Side-chain swaps in a nanobody against a secreted protein

The target is a secreted protein, and the sequence used here may be just one domain of it. The site lies along a β-strand and a nearby helix, and the binder is a nanobody.

Target sequence: MAQPTQQPHIVVHSPALDGSRRVTAGDETLGIASHVDDVAEFLRLADLYVTDVAESDLIEWQGGGPDDWPGLSEHHESHGAHEA

Starting nanobody: QVQLVESGGGLVQAGGSLRLSCAASGRTSGLNVYGWYRQAPGKQRELVAAILLTKRTKYGDFVKGRFTISRGNAKNTVYLQMNSLSVEDTAVYYCAAGLISPSQFRSLPPSSLQYWGQGTQVTVSS

Predicted structure:
């Protein structure tokens, strides 16, 4: 059984001054991301069907691609996204 | 700028129920989370419940299935249904909203939310 493919338009917006990027699906803001892994997590939390977030044609990347996170190392001070 | 207004607080007997409402106005399109926090005298503000615009929810451990957060048909209204109330639930309840990352959603400390209501008092009598 095929599911209807009514996915909203997914946008990863241009980086803000702190390097973070707002993620939207249609009219809804999914959240703020600091790395492509955060984008993947927000899509998962939204039950949006996207394989390989960095390579997907379903995602519009504004102001930079999936590897462009200009404040990442300064903001987190490590390679991991989690500081626990 | 976002304004949050809580309603529905009051006095209720232990074992009773209460429904809180939060109306959001202003530039709400940039937010991804709404939540309810509470603060009893002399205690730190703590998470009660939160809901992402994608309907994913999170509850404080003390809730134990007694409370339910939901969104109204209008995107800017959030509810907290509170059942089986006890004296320990007496507190000021705050509506909060913000734009958060996934790591912030994991714990939802009060510092992660940008907008706060004035609070509504809930008092549970024995």
């Amino acid at each position: 059984m095929a599911q209807p493919t009514q996915q909203p338009h997914i946008v990863v917006h241009s980086p803000a001054l702190d390097g973070s990027r707002r993620v939207t699906a249609g009219d809804e803001t999914l959240g703020i991301a600091s790395h492509v892994d955060d984008v993947a997590e927000f899509l998962r939390l939204a039950d949006l069907y996207v394989t390989d977030v960095a390579e997907s044609d379903l995602i519009e990347w504004q102001g930079g691609g999936p590897d462009d996170w200009p404040g990442l190392s300064e903001h987190h001070e490590s390679h991991g996204a989690h500081e626990a | 700028q976002v304004q949050l207004v809580e309603s529905g607080g009051g006095l209720v007997q232990a074992g009773g129920s209460l429904r809180l409402s939060c109306a959001a106005s202003g530039r709400t399109s940039g937010l991804n989370v709404y939540g309810w926090y509470r603060q009893a005298p002399g205690k730190q503000r703590e998470l009660v419940a939160a809901i992402l615009l994608t309907k994913r929810t999170k509850y404080g451990d003390f809730v134990k299935g007694r409370f339910t957060i939901s969104r109204g048909n209008a995107k800017n209204t959030v509810y907290l249904q509170m059942n089986s109330l006890s004296v320990e639930d007496t507190a000021v309840y705050y509506c909060a909203a913000g734009l958060i990352s996934p790591s912030q959603f994991r714990s939802l400390p009060p510092s992660s939310l940008q907008y706060w209501g004035q609070g509504t008092q809930v008092t549970v009598s024995s």

Numbering runs sequentially along each chain and follows no antibody scheme. All structures and binding outcomes here are computational predictions, and none has been measured.

At the start, the nanobody holds the target strand from Thr29 to Ile32 with Ser29 and Asn32 of CDR1 and Leu99, Ile100 and Ser101 of CDR3. Its Pro102 lies on the helix, as do Leu52, Thr54 and Arg56 of CDR2, while framework Lys75 forms a salt bridge with target Glu28. Each variant is built on and compared with the best design so far, which we call the reference.

The first swap is Thr54 to Val in CDR2, where the threonine rests against target Ala46. For predicted binding it is inconsequential, and the reference stays. The valine has no steady contact, although binder Leu53 now meets target Leu30 and binder Lys55 pairs with target Asp47. The loss and the gains may cancel.

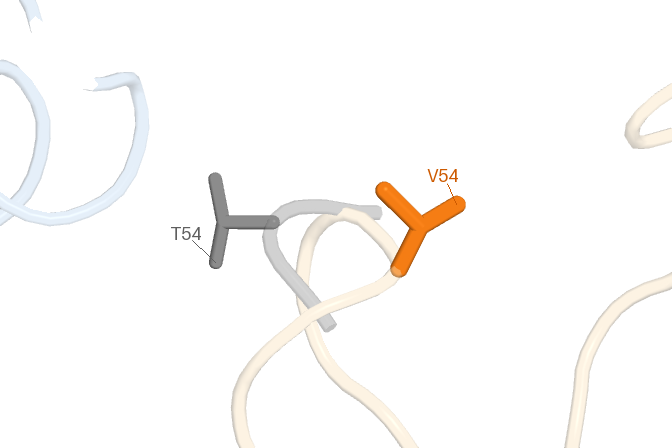
Thr54 to Val, with the old binder laid onto the new pose, shows the old side chain in gray and the new in orange, with no target residue (blue in other close-ups) near enough to draw. Only one of the repeated predictions is pictured each time, with dashes for its possible hydrogen bonds; the text counts only contacts that most of the models share.

Leu31 to Ile alters a CDR1 residue that only grazes target Thr29. It is worth a look, because it impairs predicted binding, so leucine stays. No reliable pose emerges, leaving no contacts to explain the loss. Branching closer to the backbone may disturb the shape of the loop.

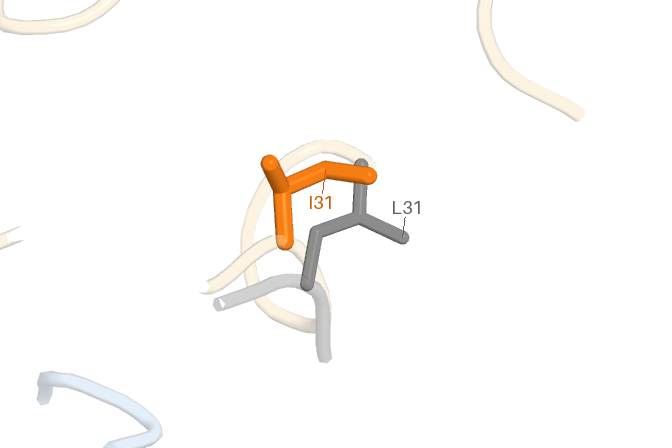
Leu31 to Ile is shown, with no target residue close enough to draw.

In CDR2, Leu53 to Thr replaces a side chain that brushes target Glu28 and Thr29. The variant shows far better predicted binding and becomes the reference. Thr53 makes a hydrogen bond to the backbone of target Thr29. Exposed strand backbone offers polar groups that leucine cannot satisfy, which probably explains why a short hydroxyl side chain suits this spot.

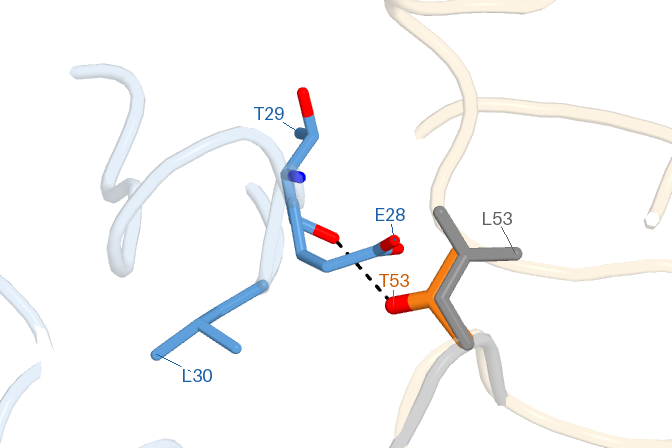
Leu53 to Thr is shown with target Glu28, Thr29 and Leu30.

The next variant combines Ser29 to Asp in CDR1 with Ile100 to Val in CDR3. The old residues make backbone hydrogen bonds to target Thr29 and Ile32, respectively. Swapping in the pair is expected to leave an equally good binder, and neither is kept. Both bonds survive, as one might expect of contacts made through the main chain.

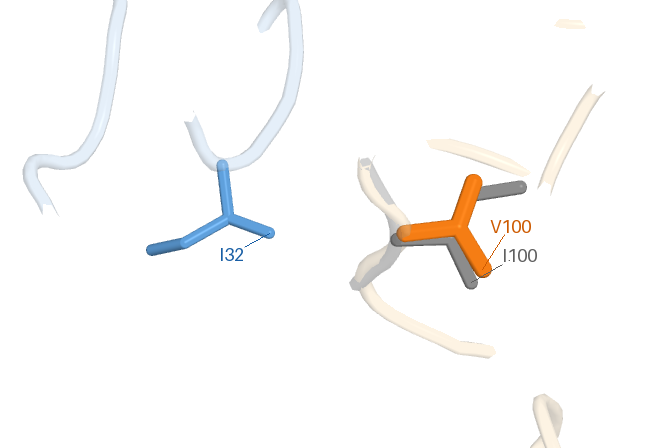
Ile100 to Val is shown with target Ile32.

Phe105 to Arg puts a charge in CDR3 where the ring just reaches target Leu45. For predicted binding this is very harmful, and the swap is dropped. The variant cannot be placed with confidence. A charged group is plausibly a poor neighbor for leucine, and the loop may also rely on the ring for its shape.

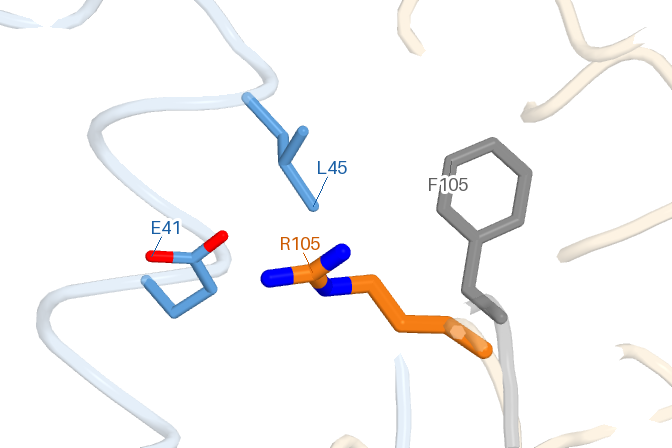
Phe105 to Arg, with the variant laid onto the earlier design's pose, is shown with target Glu41 and Leu45.

Phe105 to Trp enlarges the same ring, at the edge of contact with target Leu45. This one deserves attention because it improves predicted binding, and Trp105 joins Thr53 in the reference. The indole now packs against that leucine. Taken with the arginine result, this suggests that the position favors a broad, largely nonpolar surface.

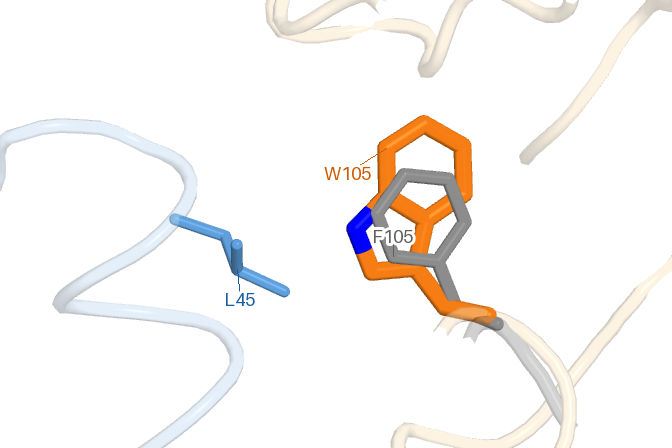
Phe105 to Trp is shown with target Leu45.

Gly30 to Asp adds a side chain in CDR1 where the glycine hardly meets target Thr29. The variant shows essentially unchanged predicted binding, so glycine stays. Asp30 does form a salt bridge with target Arg22, but the cost of stripping water from the charges may use up what their pairing earns.

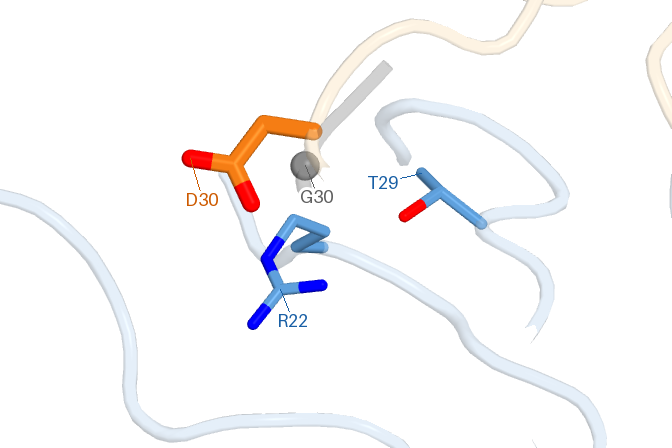
Gly30 to Asp is shown with target Arg22 and Thr29.

Pro102 to Ile changes the CDR3 residue seated on Asp38, Glu41 and Phe42 of the target helix. Swapping in isoleucine is predicted to leave the nanobody about as good a binder, and the reference holds. Ile102 covers the same residues, while binder Trp105 loses its packing against target Leu45. Either nonpolar side chain seems able to fill this seat.

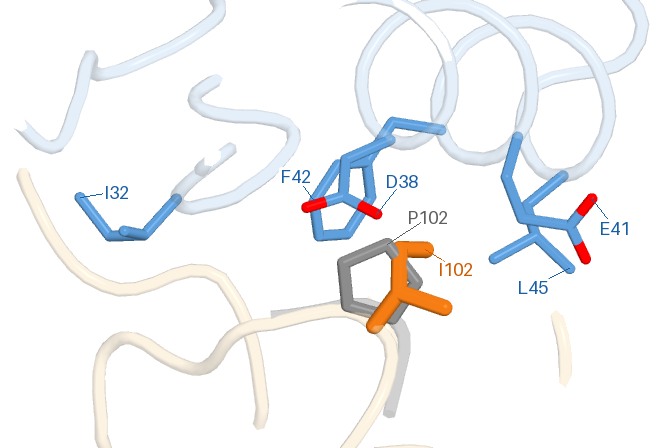
Pro102 to Ile is shown with target Ile32, Asp38, Glu41, Phe42 and Leu45.

Leu99 to Val shortens the CDR3 side chain lying over target Gly31 and Ile32. The effect on computed binding is severely harmful, and leucine is retained. Valine touches the same residues, so the contacts alone do not explain the drop. Perhaps leucine's extra reach gives a snugger fit over a glycine, which has no side chain to meet it halfway.

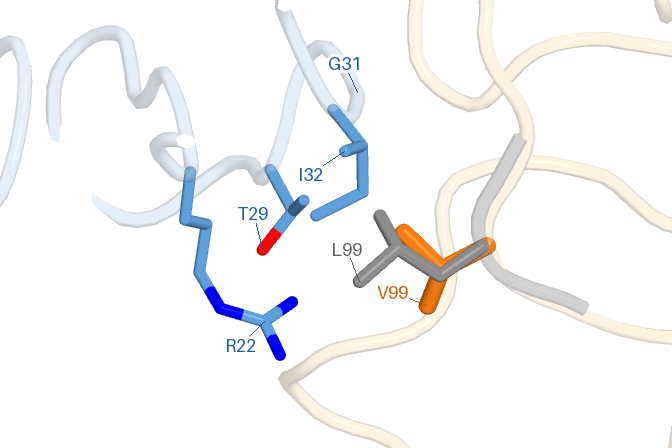
Leu99 to Val is shown with target Arg22, Thr29, Gly31 and Ile32.

Ile100 to Val and Pro102 to Ile now come together in CDR3, where the first residue pairs its backbone with that of target Ile32 and the second sits on target Asp38, Glu41 and Phe42. The pair is worth noting because it hardly moves predicted binding, and it is not adopted. Those contacts persist, and binder Trp105 again comes away from target Leu45. The result resembles Ile102 alone, suggesting that the valine makes little difference.

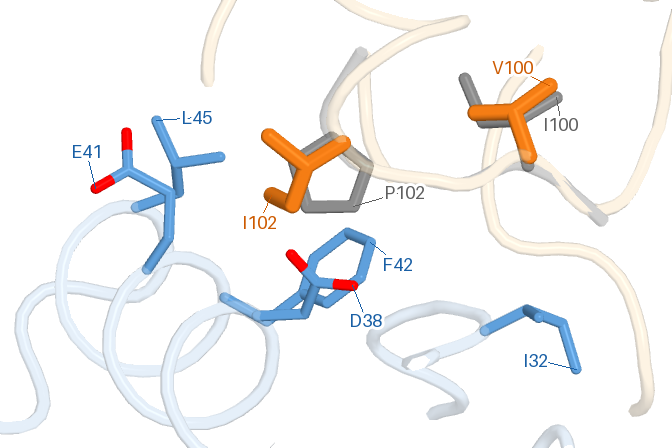
Pro102 to Ile and Ile100 to Val are shown with target Ile32, Asp38, Glu41, Phe42 and Leu45.

Arg56 to Ile changes CDR2 at the end of the target helix. In the current reference, the arginine hydrogen-bonds to the backbone of target Arg44 and Leu45, lies against that leucine and forms a salt bridge with target Asp47. The variant shows poorer predicted binding and is set aside. Isoleucine keeps only a glancing touch on the leucine, probably because it lacks the length and charge to engage the rest.

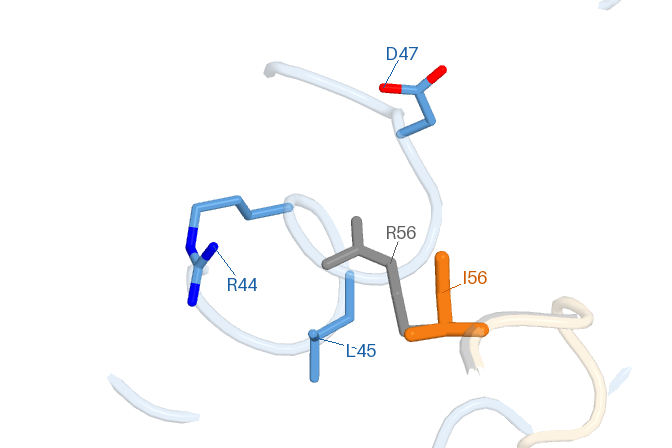
Arg56 to Ile is shown with target Arg44, Leu45 and Asp47.

Leu99 to Tyr brings an aromatic ring to the CDR3 position covering target Gly31 and Ile32. The swap is expected to leave a much weaker binder, so leucine stays. There is no trustworthy pose to inspect, but the ring may be too bulky. With valine also faring badly, the position appears to need a particular size and shape.

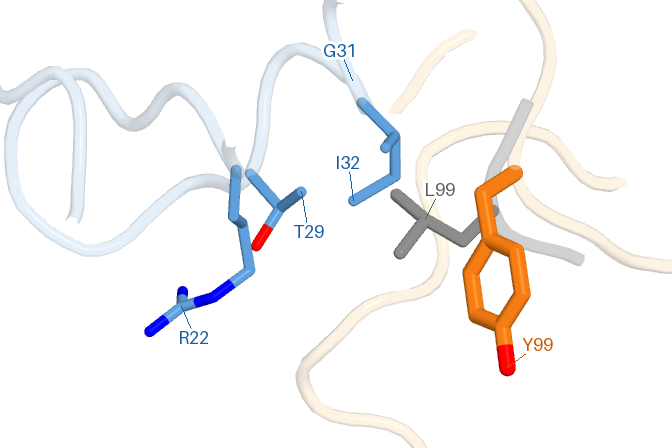
Leu99 to Tyr is shown with target Arg22, Thr29, Gly31 and Ile32.

Asn32 to Phe replaces a CDR1 residue that nestles against target Thr29, Leu30 and Gly31 and hydrogen-bonds to the backbone of that leucine. For modelled binding the swap is very damaging, and it is discarded. No dependable pose is found. Phenylalanine has no side-chain group to make the hydrogen bond, and its ring probably crowds the strand.

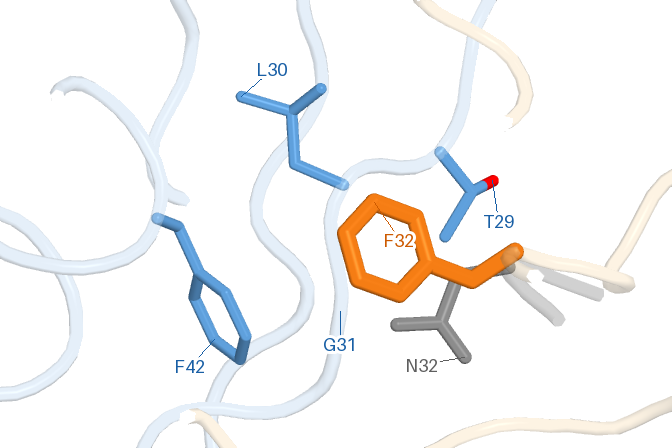
Asn32 to Phe is shown with target Thr29, Leu30, Gly31 and Phe42.

Arg56 to Lys puts a different basic residue where CDR2 engages target Arg44, Leu45 and Asp47. It is instructive because it leaves predicted binding about where it was, and arginine stays. Lysine loses the backbone hydrogen bonds but keeps the leucine packing and the salt bridge, and binder Ser101 settles against target Ile32. Set beside the isoleucine result, this suggests that reach and positive charge matter most here.

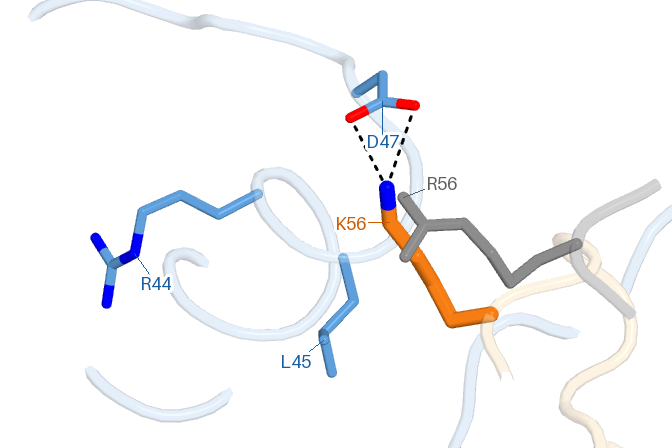
Arg56 to Lys is shown with target Arg44, Leu45 and Asp47.

Another variant pairs Thr54 to Val with Pro102 to Ile. Both old residues rest on the target helix, the threonine on Ala46 and the proline on Asp38, Glu41 and Phe42. The variant shows better predicted binding, and both swaps enter the reference. The new side chains keep the same partners, binder Thr53 gains a hydrogen bond to target Glu28, and binder Trp105 gives up its packing on target Leu45. Each swap was neutral alone, though Val54 was tested only in the starting design, so neither can take sole credit. Together they may seat the loops a little differently.

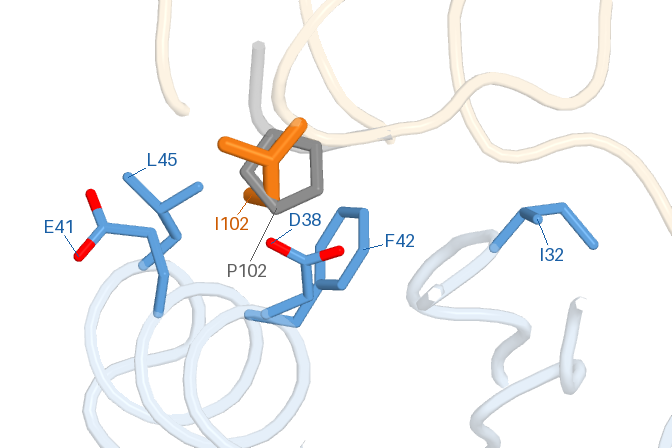
Pro102 to Ile is shown with target Ile32, Asp38, Glu41, Phe42 and Leu45.

Ser101 to Phe enlarges a CDR3 residue now in only faint contact with target Ile32 and Phe42. Swapping in the ring is predicted to make a far weaker binder, and serine stays. Phe101 packs against target Ser20 and Ile32, and binder Ile102 picks up target Leu45, so the contacts do not account for the loss. Making room for the ring may strain the loop beside its backbone pairing with the strand.

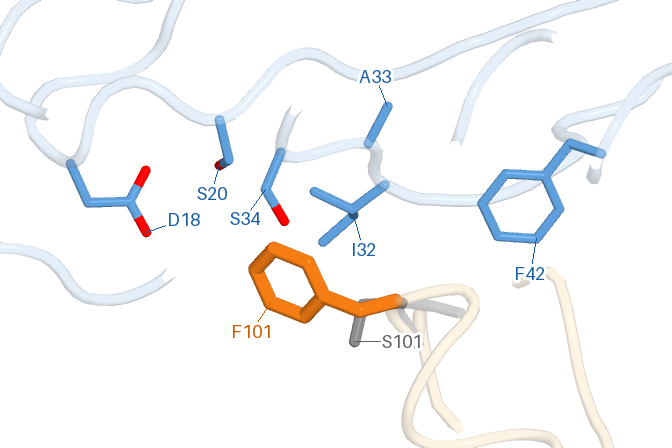
Ser101 to Phe is shown with target Asp18, Ser20, Ile32, Ala33, Ser34 and Phe42.

Val54 to Asn puts an amide where CDR2 leans on target Ala46. For predicted binding it is harmful, and valine is kept. Asn54 touches target Leu45 and Ala46 and hydrogen-bonds to the leucine's backbone, but binder Thr53 loses its bond to target Glu28. The new grip on the helix may come at the expense of the neighbor's grip on the strand.

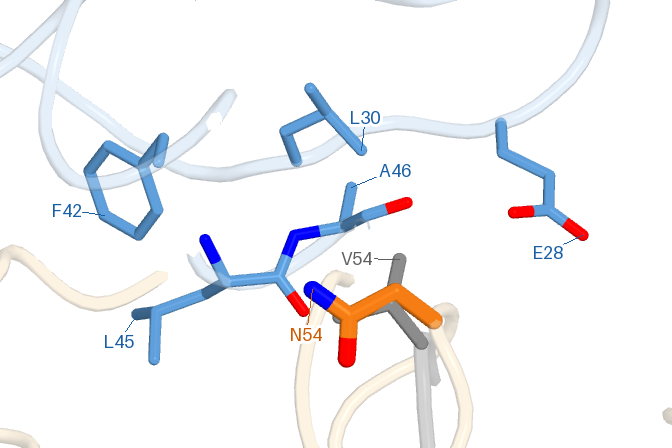
Val54 to Asn is shown with target Glu28, Leu30, Phe42, Leu45 and Ala46.

The best design overall carries Leu53 to Thr, Thr54 to Val, Pro102 to Ile and Phe105 to Trp. It is predicted to bind far better than the starting nanobody, with moderate confidence in the modelled interface.

Final nanobody: QVQLVESGGGLVQAGGSLRLSCAASGRTSGLNVYGWYRQAPGKQRELVAAILTVKRTKYGDFVKGRFTISRGNAKNTVYLQMNSLSVEDTAVYYCAAGLISISQWRSLPPSSLQYWGQGTQVTVSS

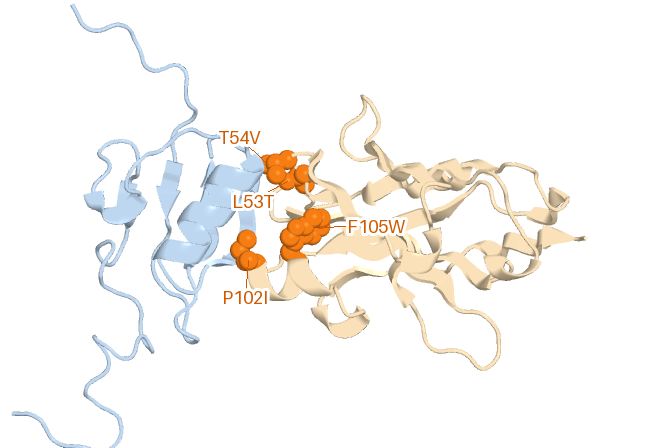
The whole final complex is shown with the target in pale blue, the binder in pale orange and the side chains that differ from the start as orange spheres.

Along the target strand, the predictions favor a binder that satisfies the backbone with compact polar side chains, with its Asn32 bonding to target Leu30 and its Thr53 to target Thr29. They also favor leucine at binder position 99, over target Gly31 and Ile32. Binder positions 29 and 100 work through their main chains and tolerate the swaps tried there.

On the helix side, they favor a long, positively charged residue at binder position 56, reaching target Leu45 and Asp47, and the nonpolar pair of binder Val54 and Ile102. Position 105 does best with an aromatic ring, particularly tryptophan, although its packing against target Leu45 does not persist in the final model.

The changes to avoid in the binder are bulky rings at 32, 99 and 101, valine at 99, arginine at 105, isoleucine at 31 or 56, and asparagine at 54. An added contact is not enough reason to keep a swap, since a new salt bridge, new packing and a new hydrogen bond each appear here without any predicted gain.